Designing a minibinder for a bacterial helix-turn-helix domain-containing protein

The binder covers a patch of strands and loops on its target, a bacterial helix-turn-helix domain-containing protein, where leucine, isoleucine and valine side chains lie among charged residues. It is a 77-residue minibinder that meets this surface with its first and third helices.

Target sequence, possibly one domain of the protein: MQTQRDPDYYDRLIDEKEAASYLCYSVRALQNWRVRGGGPLFIKVSGRSVRYTRRDLQQWIADKRVANTGAALS

Starting binder: MSEEERRNIRTALRIINDFLRRAGPELSEATLRRVRSAREALLRQLEAGPAGYSERATQQAIKTFLRLYEAYRRALA

A model of the two together, with the target as the first chain:
Amino acid sequence: MQTQRDPDYYDRLIDEKEAASYLCYSVRALQNWRVRGGGPLFIKVSGRSVRYTRRDLQQWIADKRVANTGAALS
Amino acid sequence: MSEEERRNIRTALRIINDFLRRAGPELSEATLRRVRSAREALLRQLEAGPAGYSERATQQAIKTFLRLYEAYRRALA
């Protein structure tokens, strides 16, 4: 998370491969969540093209951890 | 339009607004106008109701924003 000085790092658009790498999940896991619901926010551009931001990925992780175990990400 | 389509537009609008806030001072007036035009097109889709919704217009607005965004990112290189 604090591996760089890019002020746009968390808000830049990234593709599903980069999003999966950031979360340490497979691309297939992201695809499944897009079908089922319950995954991170994304935008659908057209067809099957999607984009994420790291800010949305991080918010999704925080929401799951706080709701799930009481062990909050701070 | 479906709840999924509405959520997609709202998410795109948030991303566009964040982009304008962070990158806006660095954008040309022409680029700013085009990004804002794409934003307005998406807002119109949210307000159109079922009979006025156009998937094609929504996709075009998102594609236009993405092209402008990616051109901005390339110019940073």
């Amino acid at each position: 998370m604090q591996t760089q000085r890019d002020p746009d790092y968390y808000d830049r658009l990234i593709d599903e491969k980069e999003a999966a790498s950031y979360l340490c999940y497979s691309v297939r896991a992201l695809q499944n969540w897009r079908v089922r619901g319950g995954g991170p926010l994304f935008i659908k551009v057209s067809g099957r093209s999607v984009r994420y931001t790291r800010r949305d990925l991080q918010q999704w992780i925080a929401d799951k951890r706080v709701a799930n175990t009481g062990a909050a990400l701070s | 339009m479906s709840e999924e389509e509405r959520r997609n537009i709202r998410t795109a609008l948030r991303i566009i607004n964040d982009f304008l806030r962070r990158a806006g001072p660095e954008l040309s007036e022409a680029t700013l106008r085009r990004v804002r035009s794409a934003r307005e097109a998406l807002l119109r889709q949210l307000e159109a109701g079922p009979a006025g919704y156009s998937e094609r217009a929504t996709q075009q607005a998102i594609k236009t924003f993405l092209r402008l965004y990616e051109a901005y990112r390339r110019a940073l290189a």

Every structure and binding outcome here is predicted by computation, and none has been measured. Each design makes one substitution in the current lead, the best binder so far, and is compared with it.

1. Q: P25G replaces the binder's Pro25, a helix 1 residue with no stable hold on the target. True or false: the binder is no longer predicted to bind as well as the starting design. A: False; it is expected to bind about as well. Gly25 makes no lasting contact either, and the extra backbone freedom seems to matter little. The starting design remains the current lead.

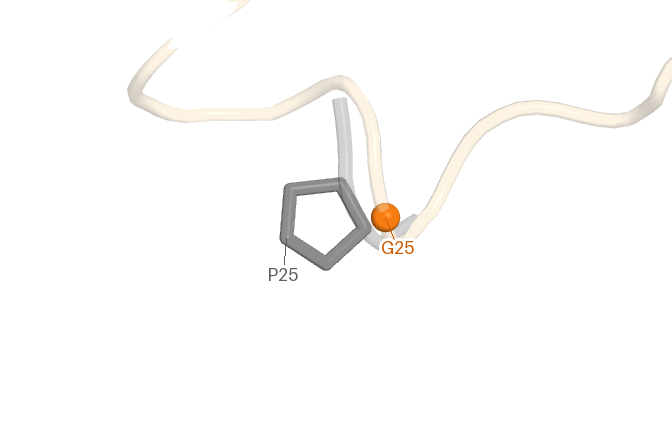
P25G, with the old side chain gray and the new one orange; target residues, blue in close-ups, are too distant to appear here. Throughout, dashed lines are the polar contacts of just the one model drawn; the description keeps to bonds found in a majority of the models.

2. Q: The binder's Tyr69, in helix 3, rests against target Arg12 and Leu13 and hydrogen bonds to the latter's backbone. How would you describe the impact of Y69F on predicted binding? A: Negative, most likely. Phe69 touches only target Arg12. Without the hydroxyl it cannot form the hydrogen bond, so the ring probably keeps its bulk while losing its anchor. Tyr69 stays.

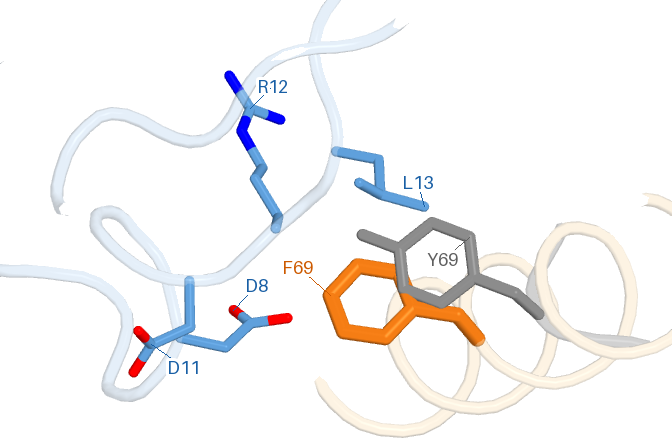
Y69F beside target Asp8, Asp11, Arg12 and Leu13.

3. Q: Suppose E26L were present, replacing a helix 1 glutamate that has no regular target partner. Would the binder become a poorer one? A: No, it is predicted to be about as good as before. Leu26 does not engage the target either. Elsewhere, binder Gln59 now meets target Ser46, with no evident benefit, and the substitution is left behind.

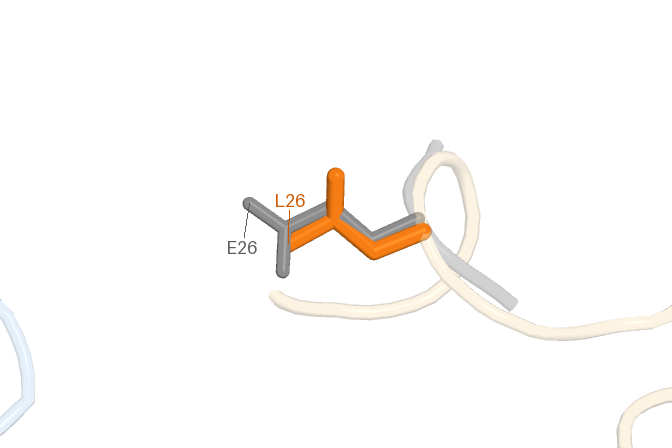
E26L, with no target residue near enough to show.

4. Q: R14Q replaces the binder's helix 1 Arg14, which forms a salt bridge with target Asp56. Pick the word for this variant's predicted binding: stronger or weaker? A: Weaker, by a wide margin. The binder can no longer be placed on the target with confidence. Neutral glutamine cannot supply the charge pair, which suggests that the bridge helps fix the binder in position. Arg14 is retained.

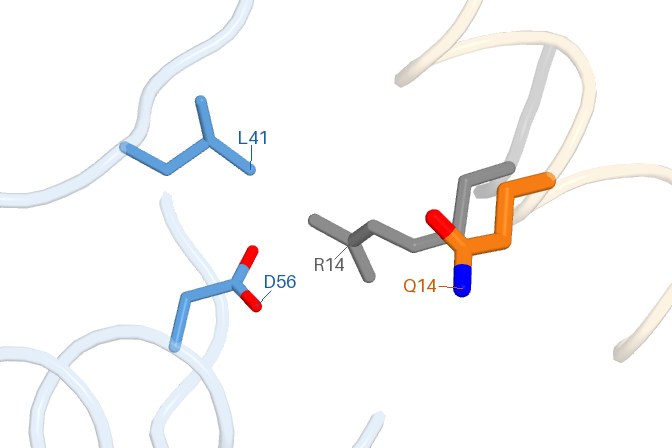
R14Q with target Leu41 and Asp56.

5. Q: I15V shortens the binder's Ile15, in helix 1, which lies against target Leu13, Ile43 and Thr53. True or false: predicted binding falls below that of the current lead. A: False; it improves, and I15V is carried forward. Val15 keeps target Leu13 and Ile43 but lets go of Thr53. Binder Ala12 and Ile62 now reach target Ile43, and binder Arg73 gains a salt bridge with target Asp6. The smaller side chain may let both helices settle closer.

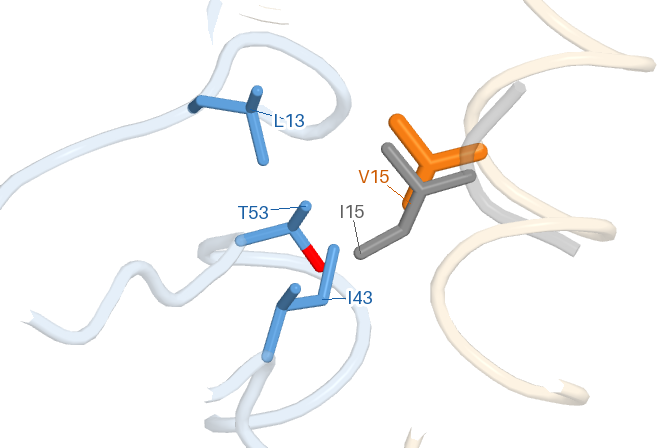
I15V among target Leu13, Ile43 and Thr53.

6. Q: The binder's Thr11, in helix 1, sits against target Ile43. How would you describe the impact of T11R on modelled binding? A: Strongly negative, most likely. No reliable bound arrangement emerges, so there are no new contacts to read. A long, charged side chain plausibly does not fit where the compact threonine sits. The current lead is unchanged.

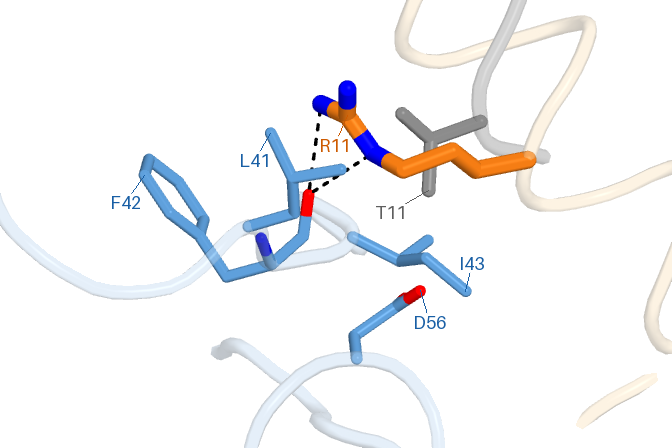
T11R near target Leu41, Phe42, Ile43 and Asp56.

7. Q: Suppose Y69S were present, removing the helix 3 tyrosine that touches target Arg12 and Leu13 and bonds to the Leu13 backbone. Would the binder become a poorer one? A: No, it is predicted to be a better one, and Y69S joins I15V in the current lead. Ser69 has no stable target contact, and binder Arg73 loses its bridges to target Asp6 and Asp8. However, binder Phe65 and Leu66 now close onto target Leu13. Removing the ring may make room for this hydrophobic packing, whereas phenylalanine gives up the hydrogen bond without freeing the space.

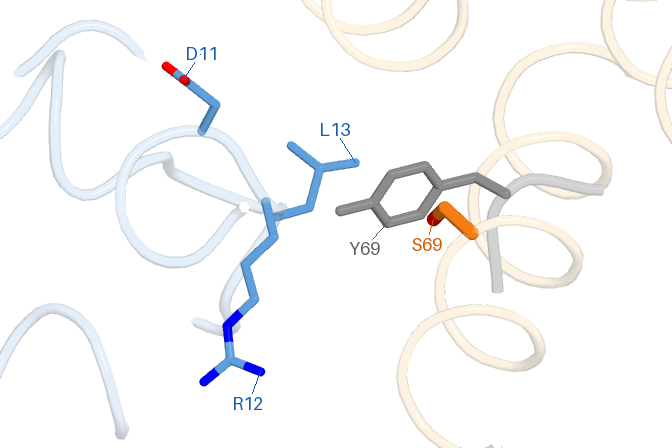
Y69S beside target Asp11, Arg12 and Leu13.

8. Q: R73M replaces the binder's helix 3 Arg73, which leans on target Arg12 although both are positive. Is predicted binding stronger or weaker? A: Neither; about equal. Met73 lies against target Asp8 and Arg12, and binder Arg22 picks up contact with target Asp11. Relieving the repulsion is apparently not enough by itself, and R73M is not adopted.

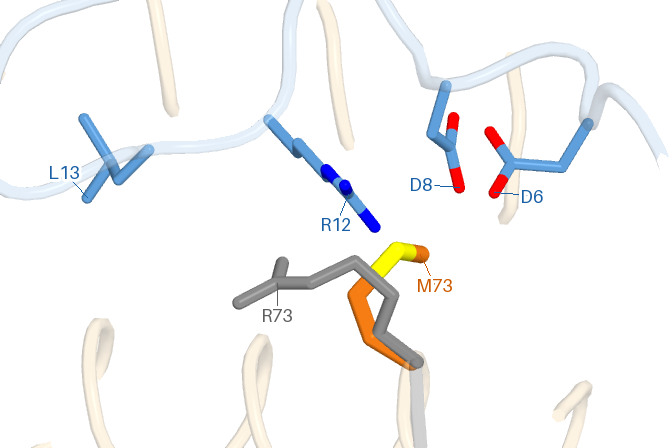
R73M with target Asp6, Asp8, Arg12 and Leu13.

9. Q: R73Y puts tyrosine in place of the same binder arginine beside target Arg12. True or false: the binder is no longer expected to match the current lead. A: False; it is expected to bind better, and R73Y is kept. Tyr73 contacts target Asp8 and Arg12 and hydrogen bonds to that aspartate, which also gains packing and a salt bridge from binder Arg22. An uncharged ring with a polar tip may suit this mixed-charge loop better than methionine does.

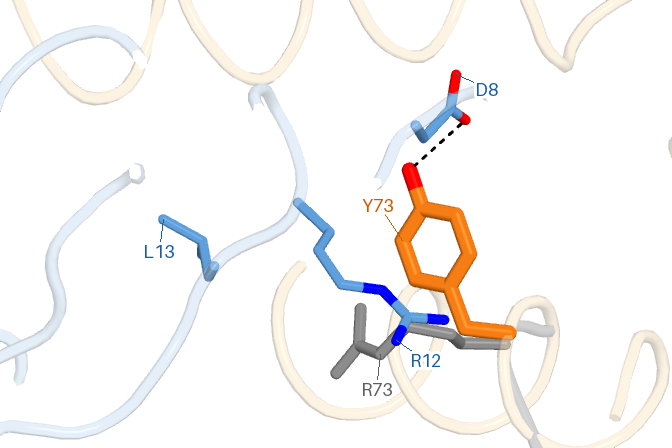
R73Y with target Asp8, Arg12 and Leu13.

10. Q: The binder's helix 1 Thr11 now nestles against target Leu41 and Ile43. How would you describe the impact of T11F on predicted binding? A: Very negative, most likely. Phe11 touches both of these plus target Phe42 and Asp56, but binder Arg7 loses target Leu41, and binder Val15 loses target Ile43. The ring probably props the helix away from the surface. Together with T11R, this points to a size limit, and Thr11 stays.

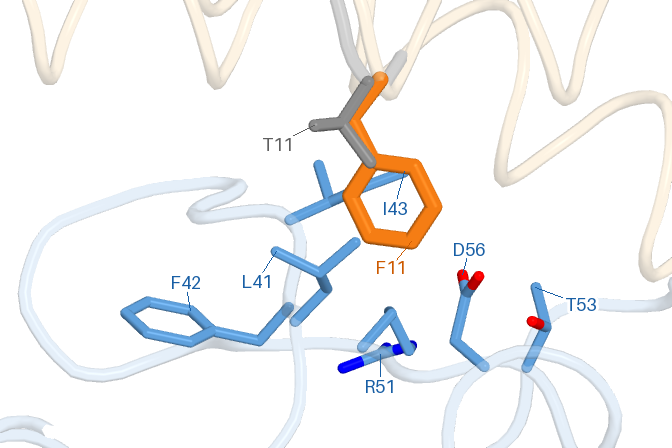
T11F among target Leu41, Phe42, Ile43, Arg51, Thr53 and Asp56.

11. Q: Suppose E70Y were present, replacing the helix 3 glutamate that only grazes target Arg51. Would the binder become a poorer one? A: Yes, a poorer one in the prediction, so it is set aside. Tyr70 finds no lasting partner. So faint an original contact hardly explains the loss, though the glutamate's negative charge may attract the target arginine even at a distance.

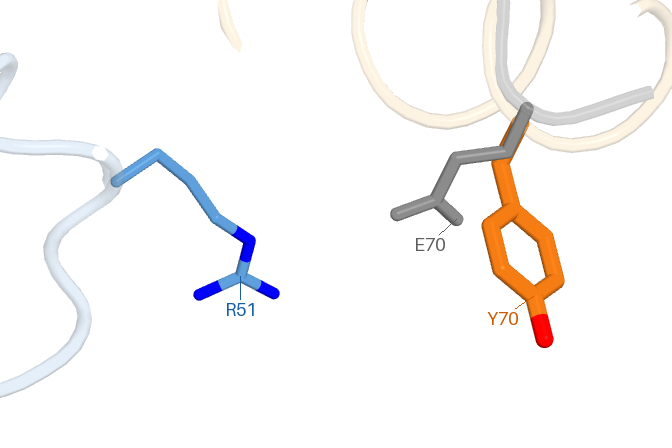
E70Y near target Arg51.

12. Q: Q59E adds a negative charge at the binder's helix 3 Gln59, which touches target Ser46. Which word fits its modelled binding: stronger or weaker? A: Neither; about equal. Glu59 keeps the same contact, and binder Glu55 gains a salt bridge with target Lys44. Such bridges can add little when water competes for the charges, which may be the case here. The current lead keeps Gln59.

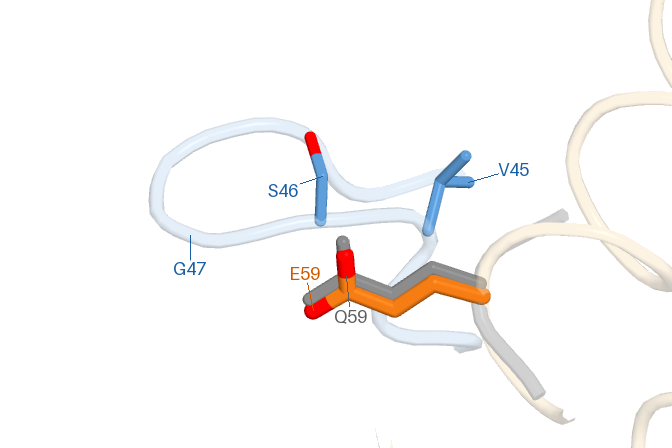
Q59E beside target Val45, Ser46 and Gly47.

13. Q: E70F replaces the binder's Glu70, in light contact with target Arg51, with phenylalanine. True or false: the binder is no longer predicted to bind as well as the current lead. A: True, it is expected to bind less well. Like tyrosine, Phe70 has no stable target contact. Both rings remove a potentially useful charge and seem to offer nothing in return, so Glu70 remains.

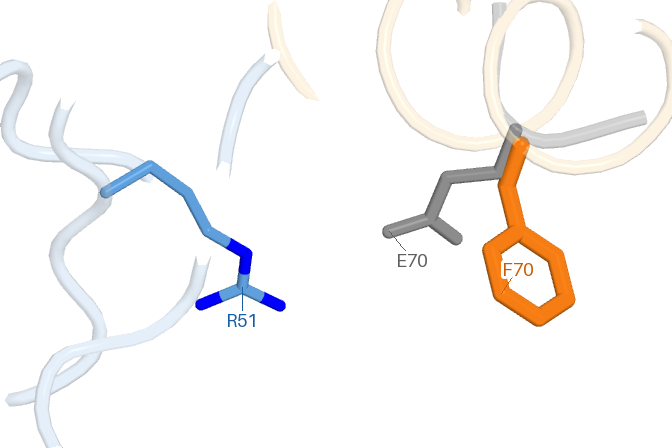
E70F near target Arg51.

14. Q: The binder's helix 3 Tyr73 lies against target Asp8 and Arg12, hydrogen bonding to the former. How would you describe the impact of Y73K on computed binding? A: Negative, most likely. Lys73 touches only target Arg12, bringing two positive charges together again. Binder Arg22 also loses its packing against target Asp8, while binder Lys63 gains target Val45. Renewed repulsion and the loss of the tyrosine's contacts probably both contribute. Tyr73 is retained.

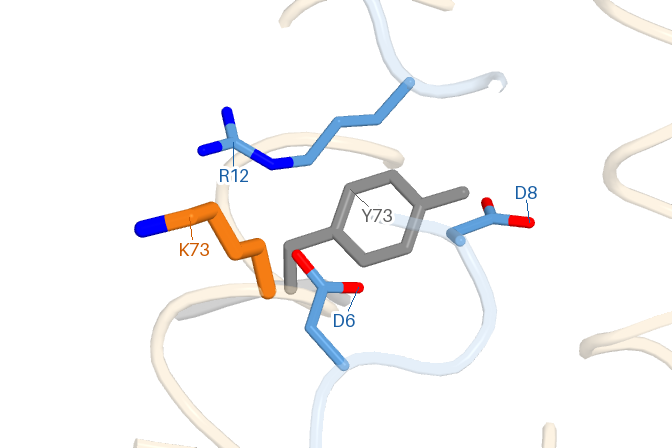
Y73K with target Asp6, Asp8 and Arg12.

15. Q: Suppose N8W were present, replacing the binder's helix 1 Asn8, which touches target Ile43 and Lys44 and hydrogen bonds to the lysine's backbone. Would the binder become a poorer one? A: Yes, it is predicted to be far poorer. Trp8 covers target Phe42, Ile43 and Lys44 but lacks the hydrogen bond. Binder Thr11 loses target Leu41, and binder Ala12 and Val15 lose target Ile43. A new hydrogen bond from binder Arg14 to target Thr53 and a contact between binder Arg22 and target Pro7 do not compensate. The large ring likely displaces the helix as well as removing an anchor, and Asn8 stays.

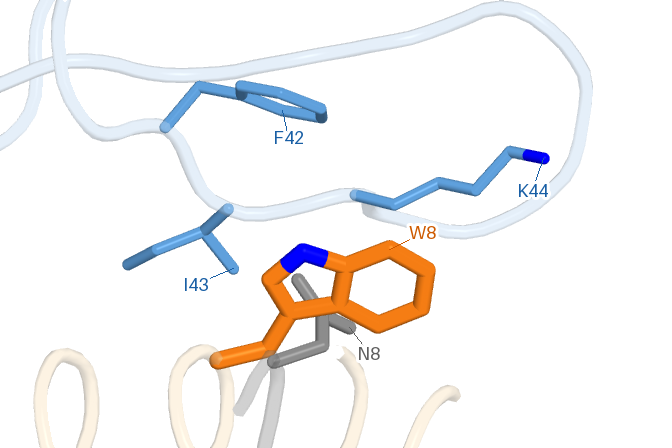
N8W against target Phe42, Ile43 and Lys44.

16. Q: R36E reverses the charge of the binder's Arg36, a helix 2 residue without a regular target partner. Pick the word for its predicted binding: stronger or weaker? A: Neither; about equal. Glu36 also stays out of the interface, which probably explains the tolerance. Binder Arg22 loses its packing against target Asp8 at no clear cost. The current lead stands.

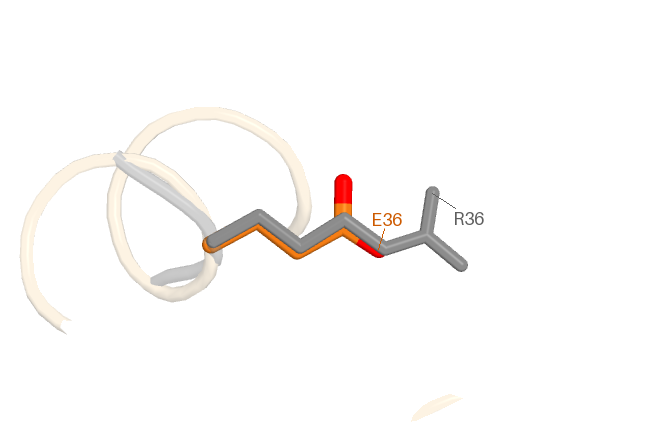
R36E, with no target residue close enough to draw.

17. Q: R22N replaces the binder's helix 1 Arg22, which rests on target Asp8 and forms salt bridges with it and target Asp11. True or false: predicted binding no longer matches the current lead. A: False; it is about the same. Asn22 hydrogen bonds to target Asp8, binder Tyr73 loses its own bond to that residue, and binder Asp18 comes against target Asp11. The polar contacts along this loop appear partly interchangeable. R22N is not carried forward.

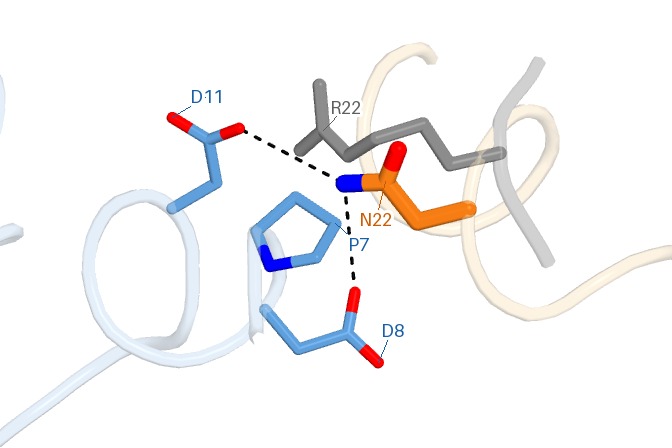
R22N beside target Pro7, Asp8 and Asp11.

The best design overall is I15V+Y69S+R73Y. It is predicted to bind far better than the starting design, and its interface is modelled with confidence.

Final binder: MSEEERRNIRTALRVINDFLRRAGPELSEATLRRVRSAREALLRQLEAGPAGYSERATQQAIKTFLRLSEAYYRALA

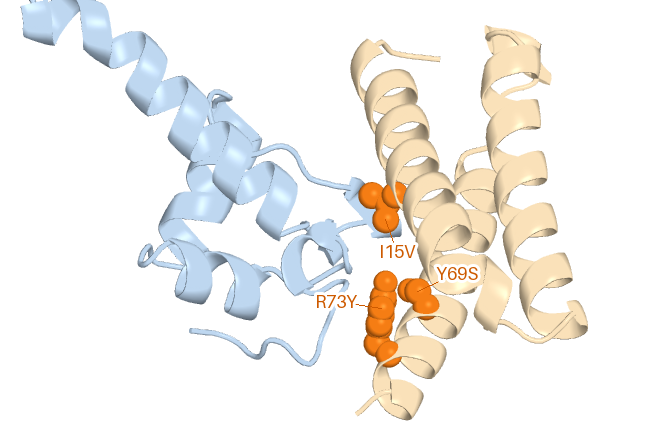
The final complex, with the target pale blue, the binder pale orange and the side chains changed by I15V+Y69S+R73Y as orange spheres.

What does this target want from a binder? The predictions favor close hydrophobic packing over target Leu13, Ile43 and Val45, supplied by binder Ala12 and Val15 in helix 1 and Ile62, Phe65 and Leu66 in helix 3. Binder Arg7 and Gln59 extend the footprint to target Leu41 and Ser46. Smaller side chains can serve this fit: valine is favored over isoleucine at binder position 15, and serine over a ring at 69, apparently because they let neighbors reach the surface.

Along helix 1, the predictions favor Asn8 for its hydrogen bond to the target Lys44 backbone, a compact residue such as threonine at binder position 11, and a positive Arg14 opposite target Asp56. In helix 3 they favor glutamate at 70, near target Arg51, and tyrosine at 73, against target Asp8 and Arg12.

They weigh most heavily against bulky replacements at binder positions 8 and 11 and against neutralizing 14. They also disfavor aromatic rings at 70 and a positive charge in place of the tyrosine at 73. Binder positions 22, 25, 26, 36 and 59 each tolerate the one substitution tried, with no predicted gain.